The target is bacterial bS16, a protein of the small ribosomal subunit. Its site spans several strands, nearby loops and a neighbouring helix, mixing acidic, basic and nonpolar side chains. The binder is an antibody Fv.

Target: MLKIKLARIGKKAQPQYHVVVIEDRTKSGTDHVEEIGYYNPLSKDKELRIDMKSYNSWLAKGARPTDTVRSLALRLSKVTK

Starting design: VH: QVQLVQSGAEVKKPGSSVKVSCKASGGSISGSKISWVRQAPGQGLEWMGWIRPHSGSTNYAQKFQGRVIITADESSNTAYMELNSLKSEDTAVYYCAKDETYYDKDDPGNLAVVRAIWGQGTMVTVSS VL: DIVLTQTPLSLPVSLGDQASISCRSSQSLDGSYGYTSLHWYLQKPGQSPKLLIYKISNRFSGVPDRFSGSGSGTDFTLKISRVEAEDLGVYFCSQYSLFGPHTFGAGTKLELK

Computed backbone of the complex, before any changes:
Amino acid sequence: MLKIKLARIGKKAQPQYHVVVIEDRTKSGTDHVEEIGYYNPLSKDKELRIDMKSYNSWLAKGARPTDTVRSLALRLSKVTK
Amino acid sequence: QVQLVQSGAEVKKPGSSVKVSCKASGGSISGSKISWVRQAPGQGLEWMGWIRPHSGSTNYAQKFQGRVIITADESSNTAYMELNSLKSEDTAVYYCAKDETYYDKDDPGNLAVVRAIWGQGTMVTVSS
Amino acid sequence: DIVLTQTPLSLPVSLGDQASISCRSSQSLDGSYGYTSLHWYLQKPGQSPKLLIYKISNRFSGVPDRFSGSGSGTDFTLKISRVEAEDLGVYFCSQYSLFGPHTFGAGTKLELK
């Protein structure tokens, strides 16, 4: 099953995240499909950027976002585009 | 493991266009970005642009903006780079390269995206 | 765009020497740029570039432990503790960005004296 989740990057004291599309289980050992965004909750502007074209395309293909990712994506969708 | 196989060498006249193909085997081109990088004889590596094959999103180096078109066709598992209005300075080997994602063993939630898979390169010669 | 400046451009060595290659970025890669990473590649004659070091200091699979990367901010270094014949070629530093453009340094040719 394809999911869209936050994957932690950076150092322990400074968590930053990629927004990633992953498959829960693969036989080949590679779990990640695509990196489509980033989120830095500690930055001055609380940087959030998602490639919404990719996000919506993966949703249409049946990928399931976590509640946190869905909330972040809704935040971006409410901004006058 | 994923391999990238590029189309064969081309000889072109100034003012013409070239379209180089990059076919993935052993895996999908969908996922992380595909970049195009060129190398003129005796020179360094020059990034031209990338594409996200699933969405079609692109980013082009400013030097090539307006002359380069990068596309991908998921059904044929192939990415393409087209360079227009060719000049002798465009004589180079053109590489496609695919990003892969790796974990830091000491922090399982920490990952890196790296350009680890490269095609064999395609020589494009522009001569009058 | 981030500019990467490598020094030296040519590094003549004898086998067994220690080698050190510098890469300087026009902007800091620290902190809130966790989505921007610095990597090192080796290109041997007639071959495609191959990844050596990712995220400043992590050796890629199969890379011998004589290769090490270090640095922060704008200054980064690749070291080879004891050069072997298979290490000869051109070394590139590279900057990766999730959304933005990517860049390469001009390269450093590691060659025999």

H: and L: mark the binder's heavy and light chains, each numbered sequentially rather than by an antibody scheme, and unprefixed residues belong to the target. All structures and outcomes here are computed, so experiments might tell a different story. Each variant is made from and compared with the template, the best design so far.

What does H:Ser55→Tyr + L:Lys55→Gln do? The serine, in CDR-H2, hydrogen-bonds to and packs against Lys53 and Ser54, while the lysine has no lasting contact.

Result: Predicted binding is weaker. The complex cannot be placed reliably, so crowding of the helix by tyrosine is only a guess.

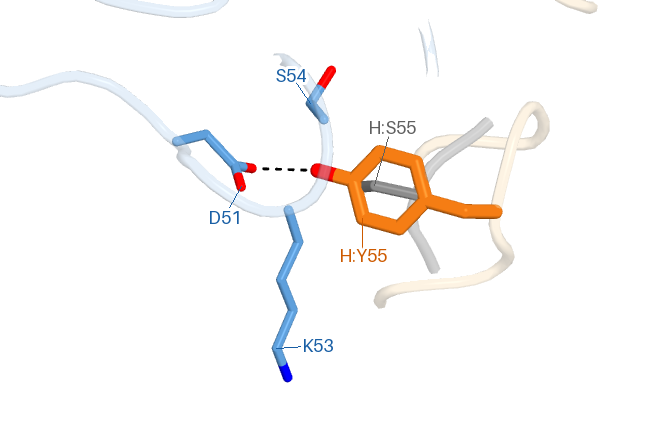
H:Ser55→Tyr near Asp51, Lys53 and Ser54, with the old side chain gray, the new one orange and target residues blue. The close-ups each come from a single predicted structure, whose polar contacts are dashed; the text goes by what most predictions agree on, which may be fewer bonds.

How does H:Arg52→Glu + H:Leu111→Ser fare? The arginine forms salt bridges with Glu34 and Asp51 and hydrogen-bonds to the Glu35 backbone. The leucine, in CDR-H3, rests on His32.

Result: The calculation strongly disfavors this variant and yields no dependable structure. A glutamate between acidic residues would probably be repelled, though the lost leucine may also matter.

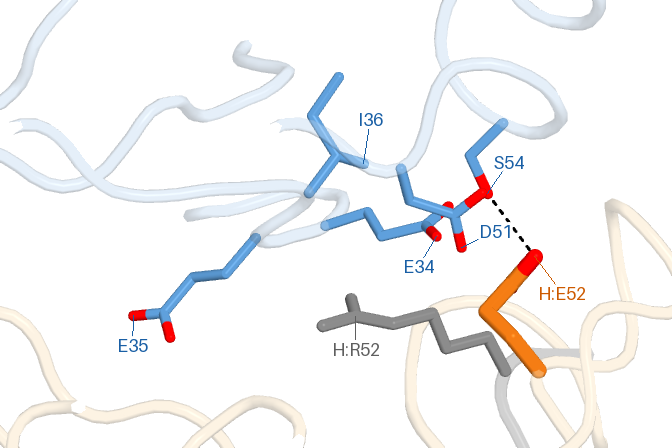
H:Arg52→Glu with Glu34, Glu35 and Asp51.

What about H:Gly31→Ala + H:Ser55→Tyr? The glycine, in CDR-H1, grazes Val33 and Glu34, and the serine lies against Lys53 and Ser54.

Result: Predicted binding is much weaker, again with an uncertain pose. Suspicion falls on the recurring tyrosine, but it is not tested alone.

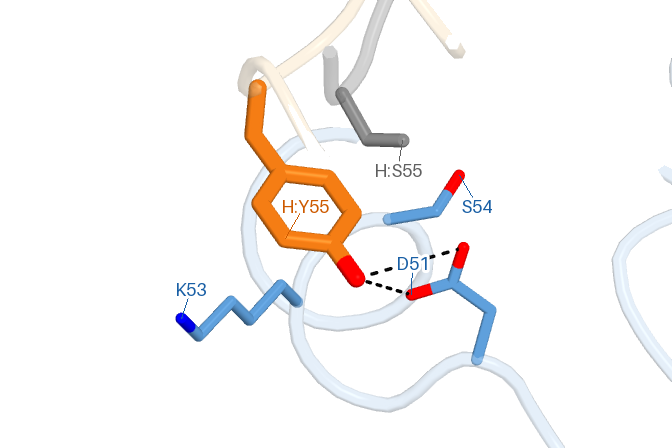
H:Ser55→Tyr beside Asp51, Lys53 and Ser54.

Does H:Tyr103→Phe + L:Gly31→Ser make a difference? The tyrosine packs on His32 and hydrogen-bonds to it, while the glycine skims Gln16.

Result: Predicted binding is essentially unchanged. The phenylalanine only brushes Ile22 and the serine finds no regular partner, suggesting that the His32 contact is dispensable.

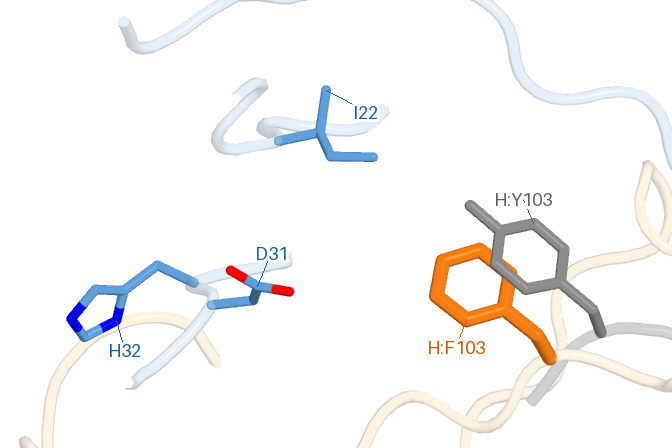
H:Tyr103→Phe with Ile22, Asp31 and His32.

What comes of H:Glu100→Arg + L:Asp30→Val? These acidic residues, in CDR-H3 and CDR-L1, have no persistent target contact.

Result: The pair is predicted to strengthen binding and joins the template. The arginine just reaches Thr30 and the valine stays clear, so contacts do not explain the gain. Less negative charge might suit the site's acidic patch.

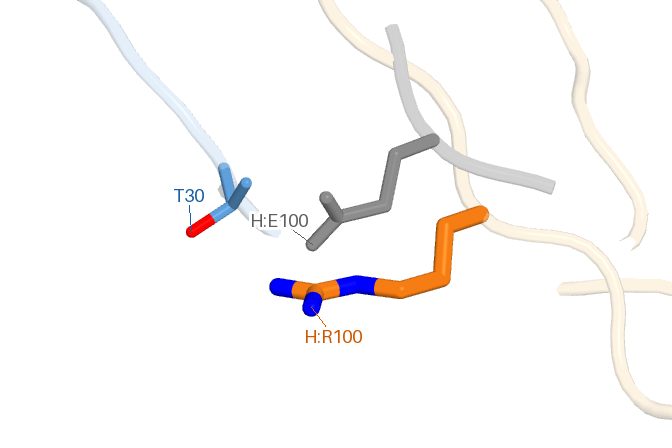
H:Glu100→Arg near Thr30.

Where does H:Tyr102→Asn + L:Phe99→Asp lead? The tyrosine has no stable partner, whereas the phenylalanine, in CDR-L3, covers Gly37, Arg49, Ile50 and Asp51.

Result: This variant badly underperforms in silico, with no trustworthy pose. Replacing a broad nonpolar ring with a small charged group is the likelier cause.

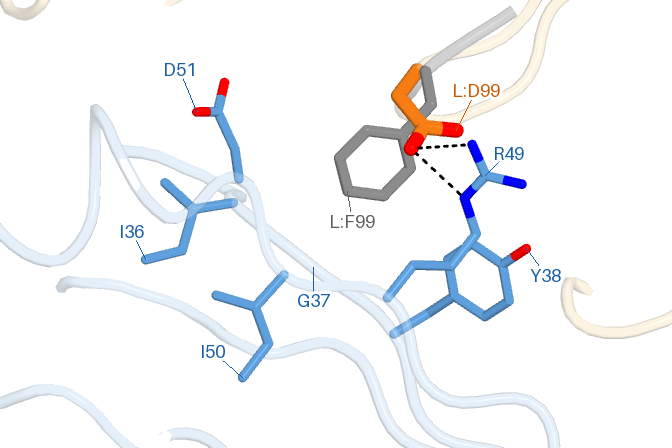
L:Phe99→Asp with Gly37, Arg49, Ile50 and Asp51.

And L:Gly31→Pro + L:Phe99→Asp? The glycine now grazes Glu47, and the phenylalanine covers the same patch.

Result: Predicted binding is weaker. The proline brushes Gln16, the aspartate forms a salt bridge with Arg49, and H:Leu111 loses its packing on Ile9. The new charge pair apparently cannot replace the ring's packing.

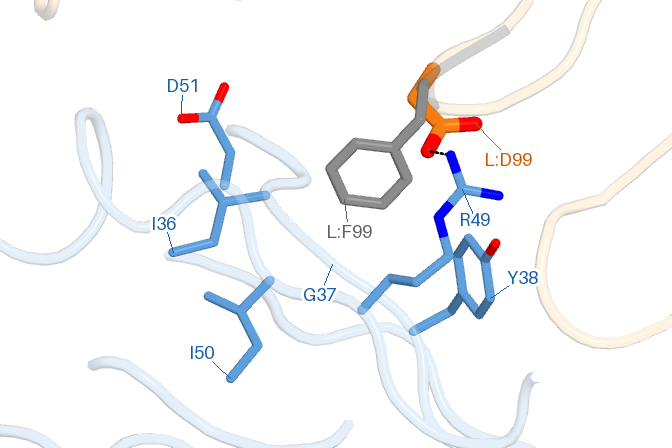
L:Phe99→Asp among Gly37, Tyr38, Arg49 and Asp51.

What happens with H:Ser55→Phe + H:Tyr103→Trp? The serine packs on Lys53 and Ser54 and hydrogen-bonds to the latter. The tyrosine now shares a backbone hydrogen bond with Gly29.

Result: These edits are predicted to weaken binding sharply, and the pose is unresolved. Phenylalanine echoes tyrosine at H:55, hinting at limited room, although the tryptophan could contribute.

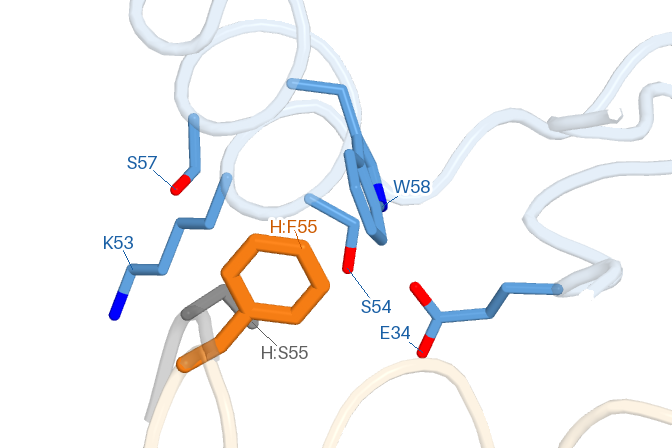
H:Ser55→Phe near Lys53, Ser54, Ser57 and Trp58.

How does the target receive H:Ser57→Asp + H:Tyr103→Phe? The serine, in CDR-H2, hydrogen-bonds to Asp51, and the tyrosine's backbone to Gly29.

Result: The variant is disfavored by the calculation. The aspartate pairs with Lys53 but sits near the like charge of Asp51, while the phenylalanine loses steady contact. Since that phenylalanine is tolerated in an earlier template, repulsion seems the better explanation.

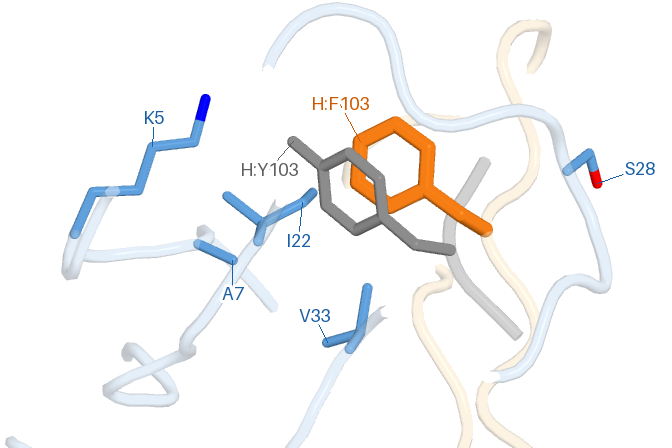
H:Tyr103→Phe with Lys5, Ala7, Ile22 and Val33.

What is the effect of H:Ser57→Tyr + L:Ser32→Thr? The heavy-chain serine bonds to Asp51, and the light-chain one lightly touches Tyr38 and Glu47.

Result: Predicted binding is weaker. The tyrosine merely packs on Asp51, the threonine has no lasting contact, and H:Ser55 shifts its hydrogen bond from Ser54 to Asp51. A small hydroxyl side chain probably fits this spot better than a ring.

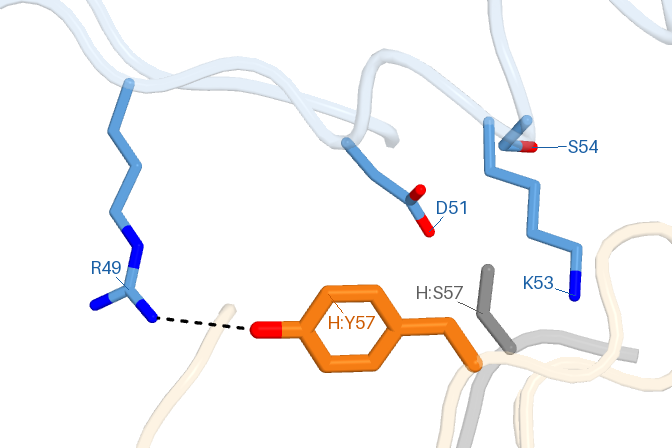
H:Ser57→Tyr with Arg49, Asp51, Lys53 and Ser54.

How does H:His54→Thr + L:Phe99→Asn compare? The histidine, in CDR-H2, leans on Ser57 and Trp58, while the phenylalanine spans Gly37 and Arg49 to Asp51.

Result: It underperforms in silico. The threonine keeps the helix packing, adding Lys61 and a backbone hydrogen bond to Ser57, but the asparagine only grazes Asp51. Losing the ring plausibly outweighs even the new contacts between L:Tyr33 and Arg49.

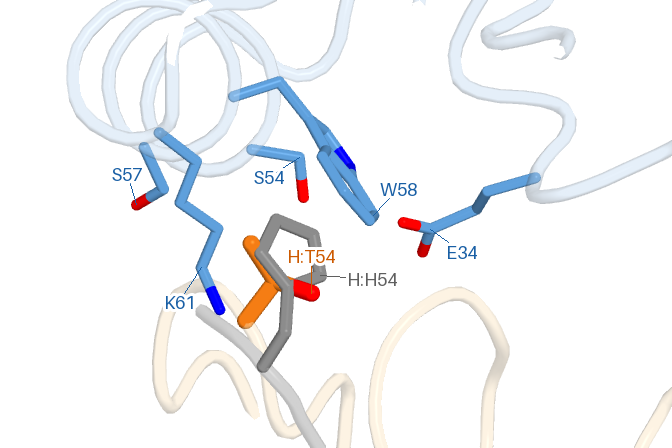
H:His54→Thr beside Ser54, Ser57, Trp58 and Lys61.

What follows from H:Ser55→Tyr + L:Phe99→Gln? The serine sits against Lys53 and Ser54, and the phenylalanine against Gly37 and Arg49 to Asp51.

Result: Predicted binding is far weaker, and no convincing pose emerges. Both crowding at H:55 and lost packing at L:99 would fit the earlier variants.

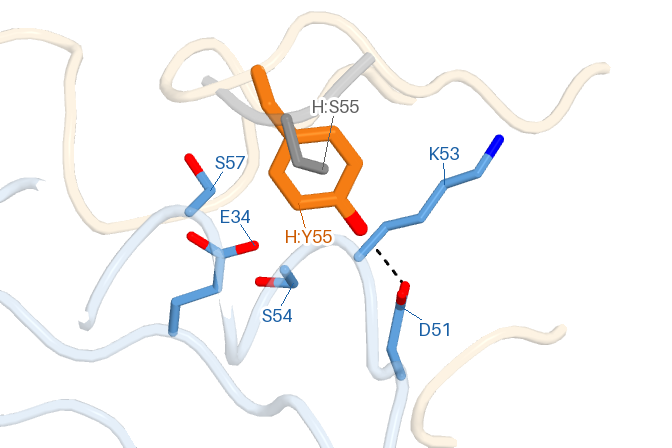
H:Ser55→Tyr with Asp51, Lys53, Ser54 and Ser57.

What does H:Arg52→Lys + H:Ser57→Asp bring? The arginine engages Glu34, Asp51 and the Glu35 backbone, and the serine bonds to Asp51.

Result: The pair is predicted to weaken binding. Lysine keeps the salt bridges but not the backbone bond, aspartate again lies between Lys53 and Asp51, and H:Ser55 lets go of Ser54. The aspartate may be enough to explain the loss, so lysine's own cost is unclear.

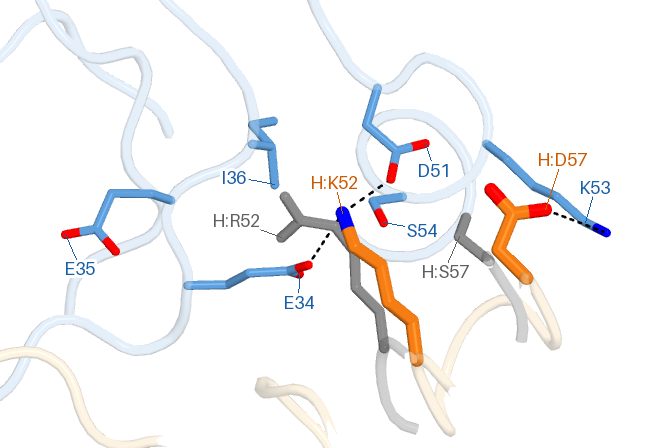
H:Arg52→Lys + H:Ser57→Asp with Glu34, Glu35, Asp51 and Lys53.

How about H:Leu111→Asn + L:Leu98→Phe? The heavy-chain leucine now packs on Ile9 and His18, and the light-chain one, in CDR-L3, on His18, Glu35 and Gly37.

Result: The variant performs about like the template in silico, and neither edit is kept. The asparagine hydrogen-bonds to the Arg8 backbone, and the phenylalanine extends its packing to Tyr38. Such gains may be offset by lost leucine packing and by H:Asp99 nearing Glu35.

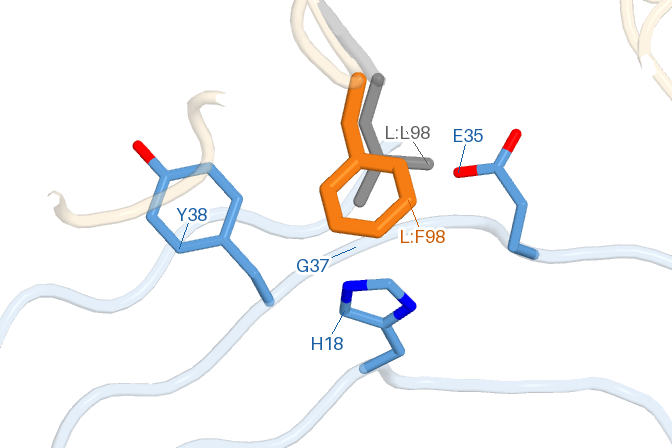
L:Leu98→Phe with His18, Glu35, Gly37 and Tyr38.

What changes with H:Val113→Thr + L:Tyr35→Pro? The valine, in CDR-H3, packs on Glu35, and the tyrosine, in CDR-L1, on His18.

Result: Predicted binding is stronger, and this becomes the template. The threonine hydrogen-bonds to Glu35, the proline rests on Tyr38, and H:His54 gains bonds to Glu34 and Ser54. A hydroxyl likely suits the glutamate better than a methyl, though the edits' shares cannot be separated.

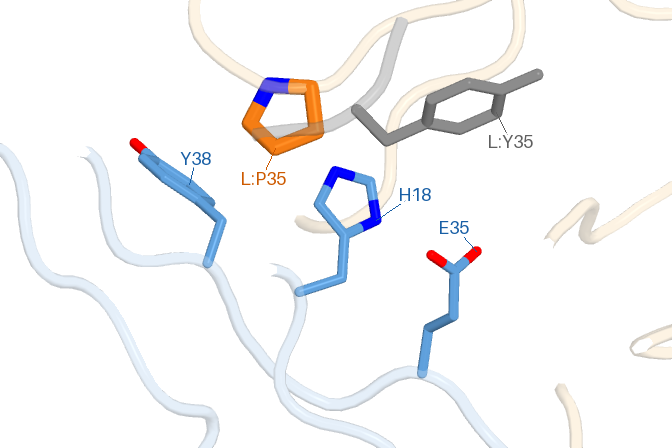
L:Tyr35→Pro near His18, Glu35 and Tyr38.

Does H:Pro108→Arg + L:Pro35→Gly shift the balance? The CDR-H3 proline packs on Arg8, and the light-chain one on Tyr38.

Result: The calculation shows no clear preference, so the template stays. Neither new residue holds a contact, and H:His54 moves its hydrogen bonds to Ser57. The prolines' packing appears to be expendable.

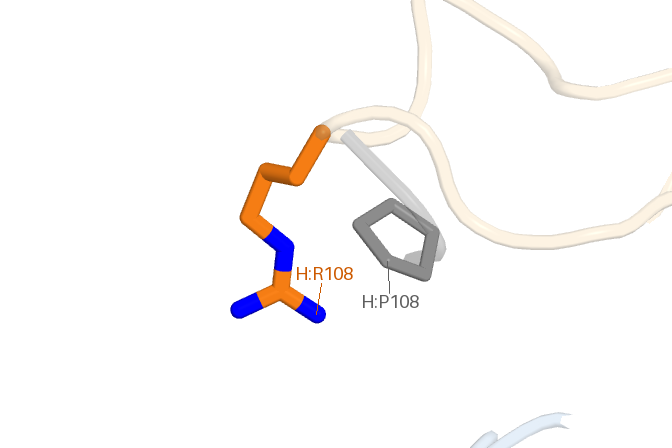
H:Pro108→Arg, with the old binder laid onto the new pose and no target residue close enough to draw.

What does H:Arg115→Met + L:Ser37→Tyr do? Neither the arginine in CDR-H3 nor the serine in CDR-L1 keeps in touch with the target.

Result: This variant outperforms the template in silico and replaces it. The methionine stays out of contact, but the tyrosine hydrogen-bonds to His18 and Glu35 and packs on the latter. Its longer reach is the likely benefit, though an indirect effect of methionine remains possible.

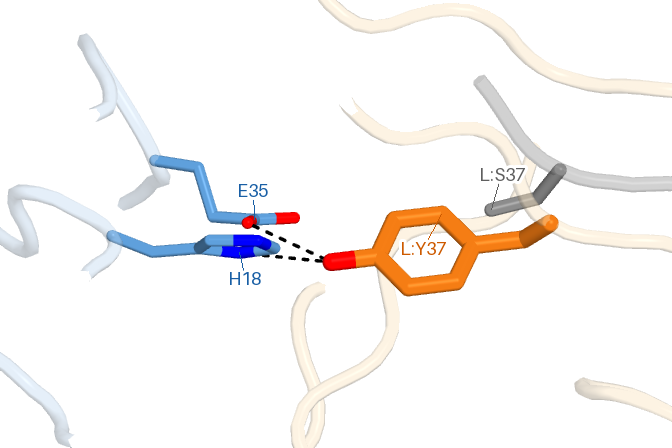
L:Ser37→Tyr with His18 and Glu35.

That variant is the overall best, carrying H:Glu100→Arg + H:Val113→Thr + H:Arg115→Met + L:Asp30→Val + L:Tyr35→Pro + L:Ser37→Tyr. Its predicted binding is far stronger than the starting design's, with moderate confidence in the modelled interface.

Final design: VH: QVQLVQSGAEVKKPGSSVKVSCKASGGSISGSKISWVRQAPGQGLEWMGWIRPHSGSTNYAQKFQGRVIITADESSNTAYMELNSLKSEDTAVYYCAKDRTYYDKDDPGNLATVMAIWGQGTMVTVSS VL: DIVLTQTPLSLPVSLGDQASISCRSSQSLVGSYGPTYLHWYLQKPGQSPKLLIYKISNRFSGVPDRFSGSGSGTDFTLKISRVEAEDLGVYFCSQYSLFGPHTFGAGTKLELK

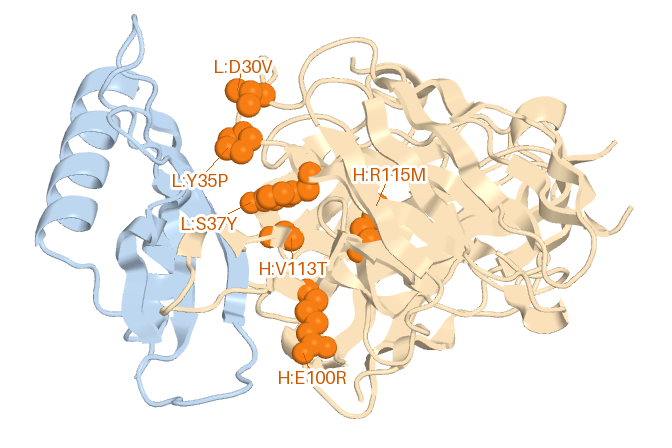
The final complex, with the target pale blue, the binder pale orange and side chains that differ from the start as orange spheres.

Because every variant combines edits, advice on single positions is inferred. The predictions favor meeting the target's acidic residues with positive charge and hydroxyl groups: arginine at H:52 for Glu34 and Asp51, serine at H:57 for Asp51, and threonine at H:113 with tyrosine at L:37 for Glu35. They also favor phenylalanine at L:99, covering Gly37, Tyr38 and Arg49 to Asp51, and a small serine at H:55 against Lys53 and Ser54.

H:His54 bonds along the helix, and the framework residue H:Glu74 pairs with Lys61. H:Tyr103, H:Leu111, L:Pro35 and L:Leu98 add packing but appear more tolerant of change. The calculations argue against acidic side chains at H:52 or H:57, aromatic rings at H:55 or H:57, and polar replacements for L:Phe99, even one that offers a salt bridge.